Antibody design notes: an HPt domain-containing protein from Duganella

The target is an HPt domain-containing protein from an unclassified Duganella species, and the sequence shown may be one domain of it: MATPVDPAFHDRLQVLRDKYAASVPERMAAIRDALVLCQGSLIPSHIEQLHHALHSVAGSAGSFGLAPLGDEARRIEQMVRGVLEAGAPWFGIEAAIHTLLQWADKDFGAGKIAAHD

The starting design is an antibody Fv, with heavy and light chains each numbered sequentially from their first residue: VH: EVQLQESGPSLVKPSQTLSLTCSVTGDSVTSDWWSWIRKFPGNKLEYMGYIDPDGDTYYHPSLKSRISITRDTSKNQYYLQLNSVTTEDTATYYCASGKGDVWGAGTTVTVSS VL: DIVLTQSPATLSVTPGDSVSLSCRASQSANLLLHWYQQKSHESPRLLIKYAEELESGIPSRFSGSGSGTDFTLSINSVETEDFGMYFCQQAMDEAVTFGGGTKLEIK

The predicted pose of the binder on its target:
Amino acid sequence: MATPVDPAFHDRLQVLRDKYAASVPERMAAIRDALVLCQGSLIPSHIEQLHHALHSVAGSAGSFGLAPLGDEARRIEQMVRGVLEAGAPWFGIEAAIHTLLQWADKDFGAGKIAAHD
Amino acid sequence: EVQLQESGPSLVKPSQTLSLTCSVTGDSVTSDWWSWIRKFPGNKLEYMGYIDPDGDTYYHPSLKSRISITRDTSKNQYYLQLNSVTTEDTATYYCASGKGDVWGAGTTVTVSS
Amino acid sequence: DIVLTQSPATLSVTPGDSVSLSCRASQSANLLLHWYQQKSHESPRLLIKYAEELESGIPSRFSGSGSGTDFTLSINSVETEDFGMYFCQQAMDEAVTFGGGTKLEIK
Repeated sequence: MATPVDPAFHDRLQVLRDKYAASVPERMAAIRDALVLCQGSLIPSHIEQLHHALHSVAGSAGSFGLAPLGDEARRIEQMVRGVLEAGAPWFGIEAAIHTLLQWADKDFGAGKIAAHD
Repeated sequence: EVQLQESGPSLVKPSQTLSLTCSVTGDSVTSDWWSWIRKFPGNKLEYMGYIDPDGDTYYHPSLKSRISITRDTSKNQYYLQLNSVTTEDTATYYCASGKGDVWGAGTTVTVSS
Repeated sequence: DIVLTQSPATLSVTPGDSVSLSCRASQSANLLLHWYQQKSHESPRLLIKYAEELESGIPSRFSGSGSGTDFTLSINSVETEDFGMYFCQQAMDEAVTFGGGTKLEIK
């Protein structure tokens, strides 16, 4: 039974945040791989794969203390959805993803991601 | 069933602002992309822009300096403003769903002195 | 900007004929090319998306093909309801643009 203020709860939460941060390189690779597929052939199934990879990060990163990563993934996800749902231009999506990947590589290389309030 | 209806003036003087309303029924104005397209005399089409579910916009680069697309969620409407019109803005204006599968009937706007 | 050039400007046919309409892009549009139909006094209607995917509710006599810079809309056995304007549209570039259109008319 946990006490009203359980120090072990904070430790368990930090373990989950660290595990998520360690998965960020893999998640960025999934985004990069989906972008490569789109660059080869912009068919709906490739664009959906890119959307799914971005959506996964957008939906989860904030819960694990990585709100800036999640917010940027969400922004790009919305651009990709515009292509699928609205005839929005593809223009700008590749550059936005390259910027995201560069930012993530600098901040999340070797799994070093700080939680933010 | 989603339905779209354009409304606004049929005549606007040069240098004024053209303001059009699209009324959306059967769906929320925040649940889809909503676009404006116009057809010039001579059957040329121009994609003007859209407003997305988050309220962010895309504008055709040739119009960027004078176009605005906005929405009012309480009225379930979205709007086109086109500033500083000239006779070259004479066209039939359509509102359409993002996928282009639902269109309004169009409203013809003449820009003339 | 990607310029879309449609040819021919007008195509006169008898119902039952099979036809092909061309759309050529000045730069690659990959597969982000869509086809619209507009009949007289009607709003445009989406026919084909992503160069070859038939929109729901569109008859199977319509088909699309191509990628990059060279695209074709085909109508197998034209019906009287098919006469009207046909436009291609690209969404690869920042400026979403339409072609100038092809008028399909009765011979």

Structures and effects alike are computed by a structure prediction model, and no experiment has confirmed any of them.

The first variant combines heavy Y50H + Y58L + G98S. In the starting design, which is the current lead, heavy Y50 packs against target A88 and heavy Y58 against P89, while heavy G98 only grazes E85, A86 and G87. The modelled interaction is essentially unchanged, so the lead stays as it was. H50 makes only slight contact with A88 and P89, L58 still covers P89, and S98 gains a contact with A86. Heavy W33 and K99 both lose contacts with E85. The gains and losses may roughly cancel, but the three edits can't be separated.

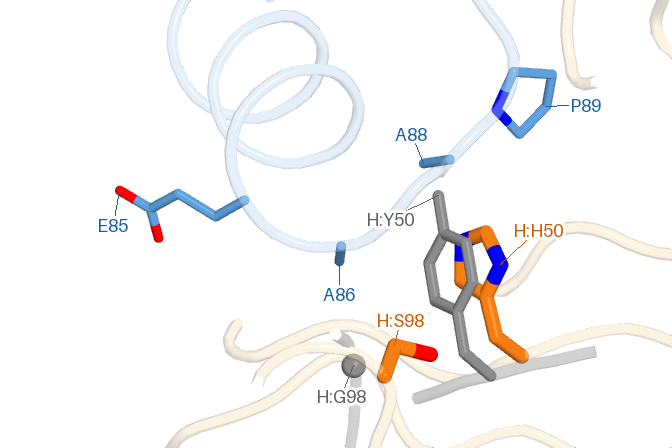
Heavy Y50H and G98S near target E85, A86, A88 and P89, with old side chains in gray, new ones in orange and target residues in blue. Only one of the repeated predictions is pictured each time, with dashes for its possible hydrogen bonds; the description keeps to bonds found in a majority of the models.

The next variant carries one edit in the first light-chain loop, light L31F. L31 rests on target L42. With F31 the modelled interaction gets stronger, and this design becomes the current lead. F31 packs on S41 and I43 instead of L42, and the neighbouring light Y50 picks up a contact with I47. A likely reason is size: the larger side chain reaches a part of the loop that leucine does not.

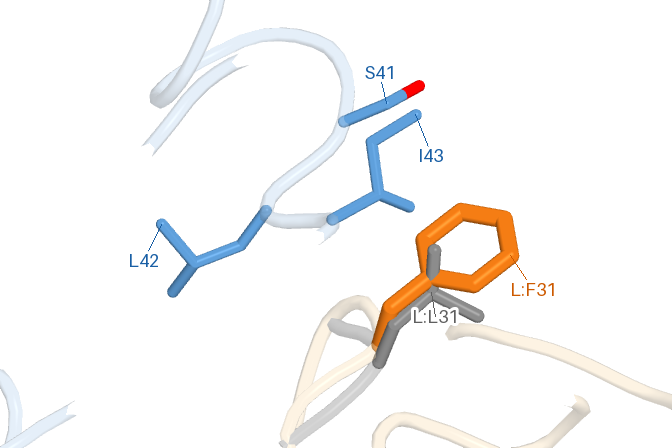
Light L31F beside target S41, L42 and I43.

Heavy K99R is tried alone. K99 sits in the third heavy-chain loop, where its backbone hydrogen-bonds with the backbone of target E85. By the model, the variant is neither more nor less likely to bind, and the lead is kept. R99 holds that backbone bond, and its side chain adds hydrogen bonds to the backbone of V83 and L84 and packs on A86 and G87. The positive charge is the same in both residues, which may be why the extra contacts bring no visible gain.

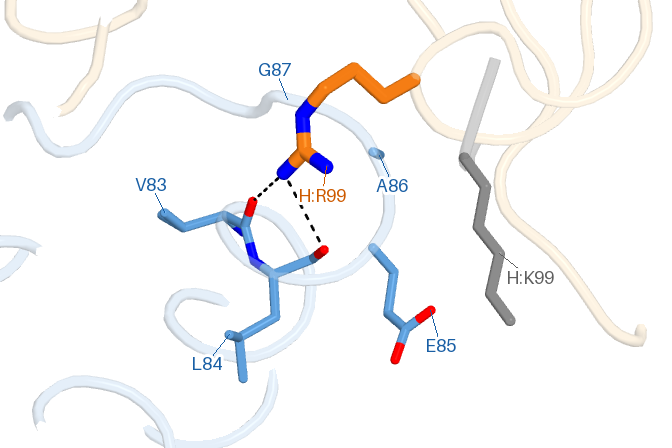
Heavy K99R with target V83, L84, E85, A86 and G87.

Another variant joins heavy Y50L + light L32I + light D93Q. Heavy Y50 packs on target A88, light L32 on L42 and V83, and light D93 lies close to P89 and F91 without firm contact. The modelled interaction gets weaker, and the edits are dropped. L50 keeps A88, but I32 keeps only L42, and Q93 is no better engaged than D93. Further off, heavy K99 loses its backbone bond with E85 and light N30 its side-chain bond to the backbone of Q39. The lost V83 contact may contribute, though no single edit can be blamed.

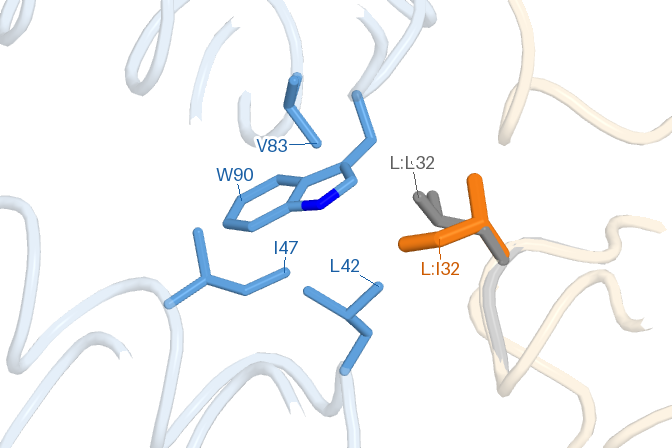
Light L32I with target L42, I47, V83 and W90.

Light F31K returns to the first light-chain loop, where F31 packs on target S41 and I43. The model sees no real difference in binding, and F31 stays in the lead. K31 packs on L42 and I43. Lysine's long carbon chain can probably cover I43 much as the ring does, so an aromatic group does not look essential here.

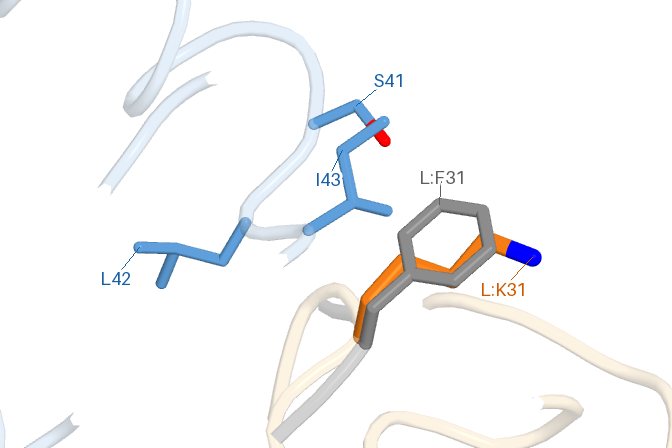
Light F31K beside target S41, L42 and I43.

Next come heavy G98S + light L32G + light Y50G. Heavy G98 only brushes target E85, A86 and G87. Light L32 packs on L42 and V83, and light Y50 packs on P44 and I47 while its side chain hydrogen-bonds to the backbone of V83. This variant is less likely to bind, by the model, and is not carried forward. S98 packs on A86, but G32 is left with a faint touch on L42 and G50 has no steady contact at all. Removing two large side chains probably exposes the greasy surface they covered, although the serine came along too and its share is unknown.

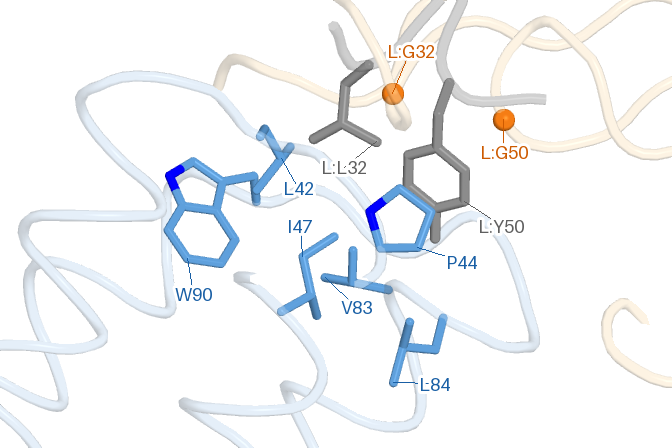
Light L32G and Y50G with target L42, P44, I47, V83, L84 and W90.

A further variant makes heavy Y50L + light N30D + light F31G. Heavy Y50 packs on target A88. Light N30 packs on L42 and hydrogen-bonds through its side chain to the backbone of Q39 and L42, and light F31 covers S41 and I43. The modelled interaction weakens, and the lead is unchanged. L50 still packs on A88, and D30 keeps the bond to L42 but loses the one to Q39. G31 has only a marginal contact with L42. With no side chain at 31, the cover over I43 is gone, which is a plausible cause but not one this variant isolates.

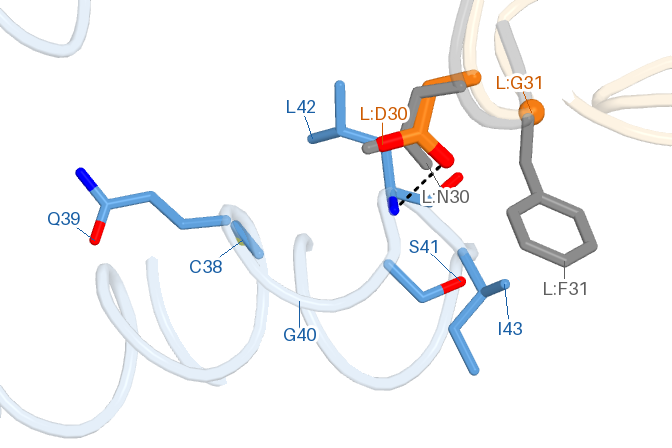
Light N30D and F31G near target C38, Q39, G40, S41, L42 and I43.

Three heavy-chain edits follow together: D52H + D54S + G98H. D52 has no steady contact with the target, the side chain of D54 hydrogen-bonds to Q78, and G98 lies close to E85, A86 and G87. The variant is far less likely to bind, by the model, and is set aside. The model cannot place this antibody on the target with any confidence, so there are no new contacts to interpret. Histidine is much bulkier than glycine and may not fit at 98, but the loss of D54's negative charge could matter as well.

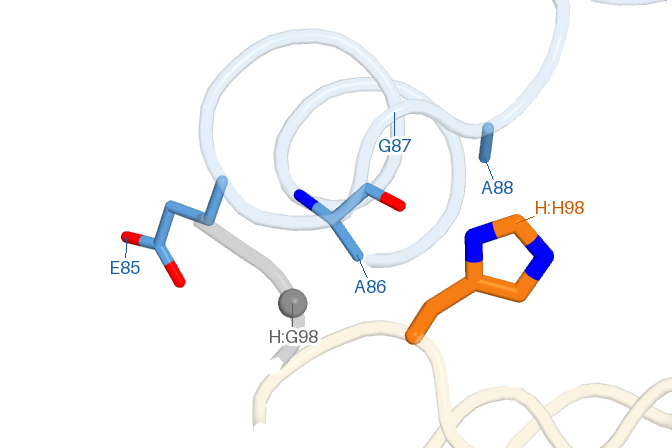
Heavy G98H near target E85, A86, G87 and A88.

Light F31R puts another long, positively charged side chain where F31 packs on target S41 and I43. The modelled interaction holds level, and the lead keeps F31. R31 packs on L42 and I43, the same pair that K31 reached. Again, length probably makes up for the missing ring.

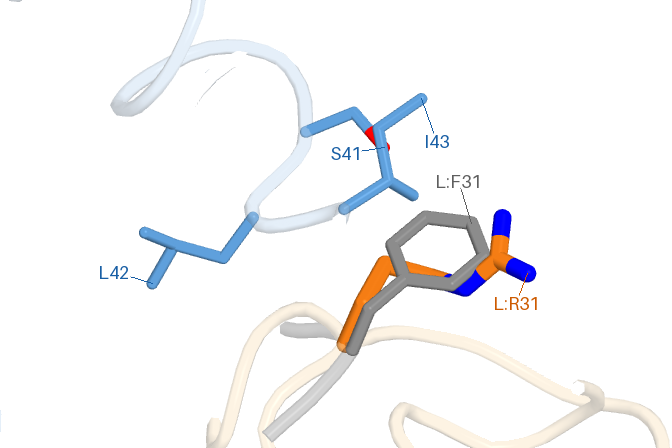
Light F31R beside target S41, L42 and I43.

The variant after that has heavy W33Y + heavy G98H + light L32I. Heavy W33 spreads over target R81, G82, E85 and A86, heavy G98 sits lightly against E85, A86 and G87, and light L32 packs on L42 and V83. The modelled interaction gets much weaker, and none of the edits is kept. Y33 loses R81 but holds the other three residues, H98 packs on A86, and I32 touches L42 and W90. Those contacts look too healthy to explain so large a drop. G98H is shared with the earlier variant that fell just as hard, which makes it a suspect, not a proven cause.

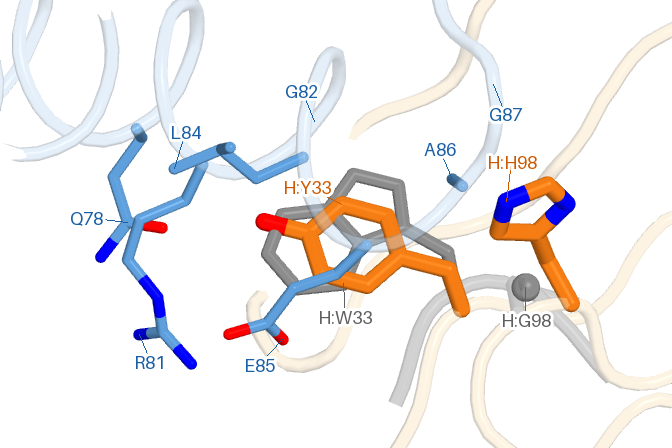
Heavy W33Y and G98H with target Q78, R81, G82, L84, E85, A86 and G87.

Light Y50F is a single edit in the second light-chain loop. Y50 packs on target P44 and I47, and its side chain hydrogen-bonds to the backbone of V83. The variant is more likely to bind, by the model, and becomes the current lead. F50 gives up the hydrogen bond, keeps P44 and I47, and adds L84. Phenylalanine lacks tyrosine's polar hydroxyl, which probably suits these nonpolar neighbours better. Heavy D54 also forms a salt bridge with R74 in this model.

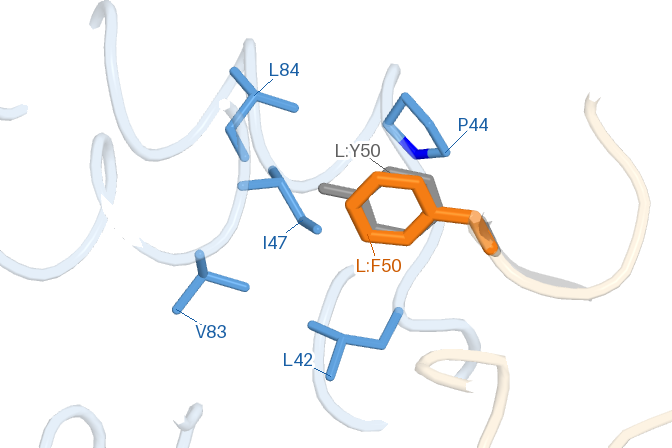
Light Y50F with target L42, P44, I47, V83 and L84.

Heavy K99R is repeated on this new lead, where K99 has only a loose contact with target E85 and A86. Once more the model shows no meaningful change, and K99 stays. R99 lies near E85 without settling on it. Swapping one positive charge for another appears to be neutral here too.

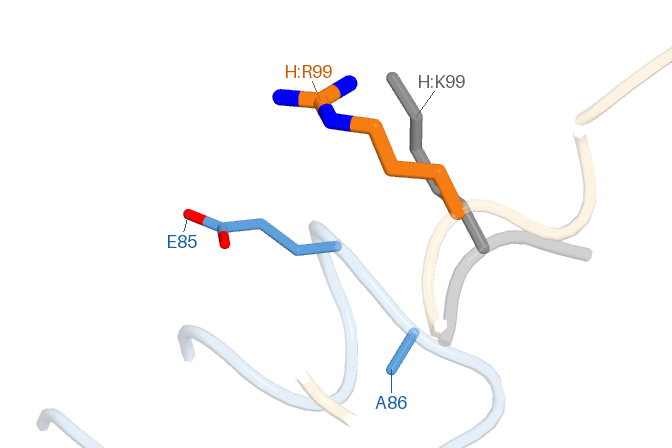
Heavy K99R near target E85 and A86.

A triple variant combines heavy K99R + heavy G100R + light A91F. Heavy K99 is loosely placed by target E85 and A86, heavy G100 has no steady contact, and light A91 shares a backbone-to-backbone hydrogen bond with W90. The modelled interaction gets stronger, and all three edits enter the current lead. F91 keeps the backbone bond and packs on V83, G87 and A88. R99 forms a salt bridge with E85 but lies close to the like charge of R81, and R100 still touches nothing steadily. K99R alone has just proved neutral on the same background, so the new aromatic surface at 91 is the likeliest source of the gain, though G100R is not ruled out.

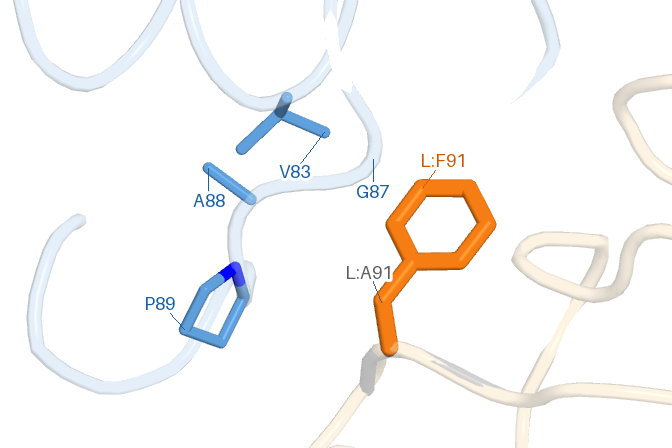
Light A91F with target V83, G87, A88 and P89.

Heavy Y58K replaces an aromatic residue that packs on target P89. The model rates the two designs about equally, and Y58 remains. K58 has no steady contact with the target, so the packing on P89 seems to add little to the predicted binding.

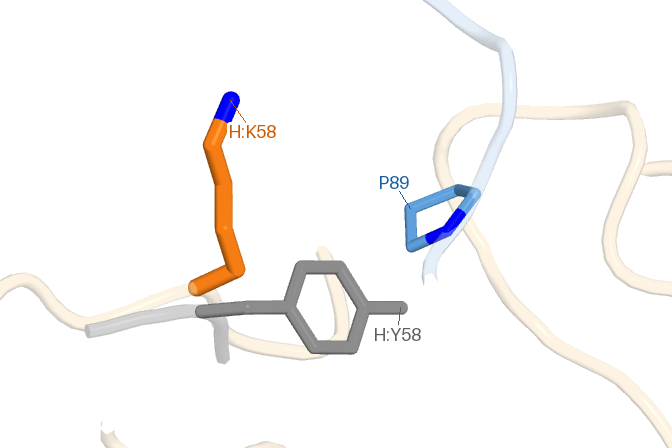
Heavy Y58K near target P89.

The following variant brings heavy G98Y + light F31Q + light E94F. Heavy G98 barely meets target E85 and A86, light F31 packs on S41 and I43, and light E94 packs on F91. The variant is less likely to bind, by the model, and the lead stands. Y98 packs on A86, Q31 hydrogen-bonds to S41 and still covers I43, and F94 stays on F91, while heavy Y50 loses P89. Most contacts survive, so they do not explain the drop; crowding by the bulky Y98 is one possibility.

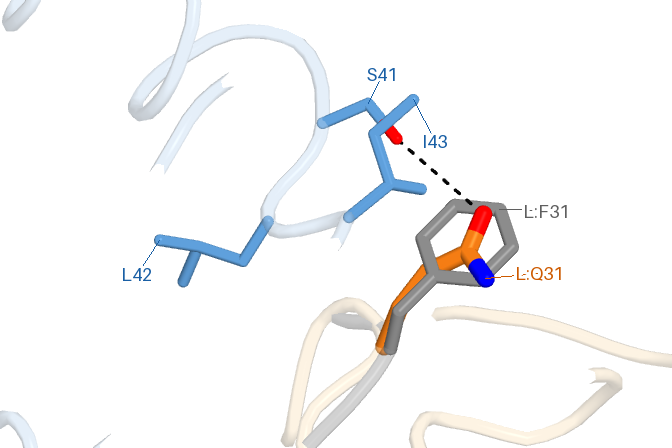
Light F31Q beside target S41, L42 and I43.

Heavy R99K reverses one edit in the lead, where R99 forms a salt bridge with target E85 and sits near R81. The modelled interaction stays about where it was, and R99 is retained. K99 loses the salt bridge and remains close to R81's like charge. That nearby repulsion may offset much of what the salt bridge offers.

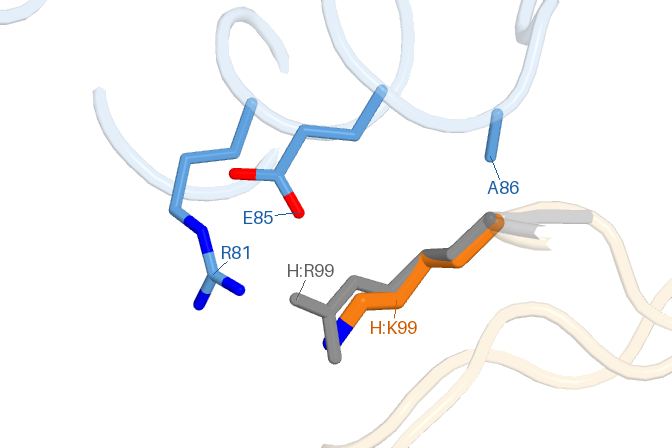
Heavy R99K with target R81, E85 and A86.

Heavy Y58R tests the residue over target P89 again. By the model, binding is no more and no less likely, and Y58 is kept. R58 packs on P89, and its side chain hydrogen-bonds to the backbone of F91. Even with that added bond the outcome is flat, in keeping with a position that has little influence.

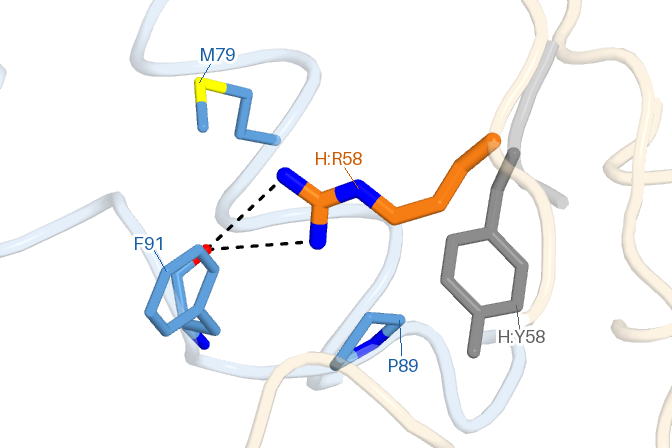
Heavy Y58R with target M79, P89 and F91.

The overall best is the variant that added heavy K99R + heavy G100R + light A91F to a lead already carrying light L31F and light Y50F. Its modelled interaction is far stronger than that of the starting design: VH: EVQLQESGPSLVKPSQTLSLTCSVTGDSVTSDWWSWIRKFPGNKLEYMGYIDPDGDTYYHPSLKSRISITRDTSKNQYYLQLNSVTTEDTATYYCASGRRDVWGAGTTVTVSS VL: DIVLTQSPATLSVTPGDSVSLSCRASQSANFLLHWYQQKSHESPRLLIKFAEELESGIPSRFSGSGSGTDFTLSINSVETEDFGMYFCQQFMDEAVTFGGGTKLEIK

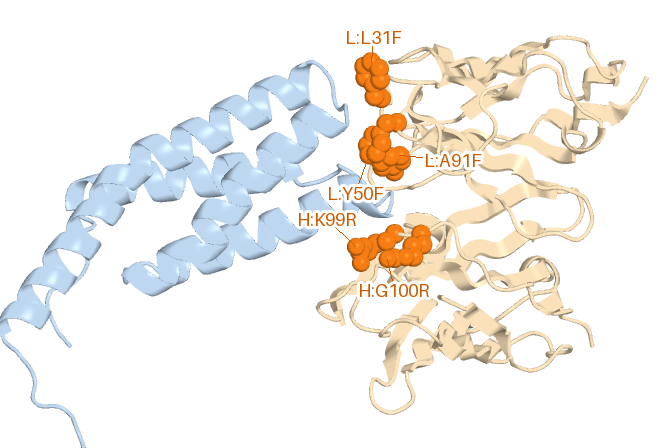
The whole final complex, with the target in pale blue, the binder in pale orange and the side chains that differ from the start as orange spheres.

What this target wants, as far as the predictions go, is a light chain that lays nonpolar surface over L42, I43, P44, I47, V83 and L84. Light 50 favors phenylalanine over tyrosine, and glycine there appeared only in a weakened combination. Light 31 favors a side chain long enough to reach I43: F improves on L, and K and R match F. Glycine and glutamine at 31 both came in weaker combinations, so their own effects are open. Light 91 probably favors phenylalanine, with the caveat that it arrived in company. Light L32 is best left alone, since every variant that changed it did worse, always alongside other edits.

On the heavy chain, W33 covers the helix around R81, G82 and A86, and D54 can pair with the positive charge of R74. Both are worth keeping, though neither was tested alone. Position 99 accepts K or R equally, and position 58 tolerates Y, K or R, so neither is a promising place to seek gains.

The clearest thing to avoid is bulk at heavy 98. Histidine there accompanied both of the largest predicted losses and tyrosine a smaller one, while serine appeared once in a neutral combination and once in a weaker one. No edit at 98 was made alone, so the case for glycine is strong suspicion, not proof.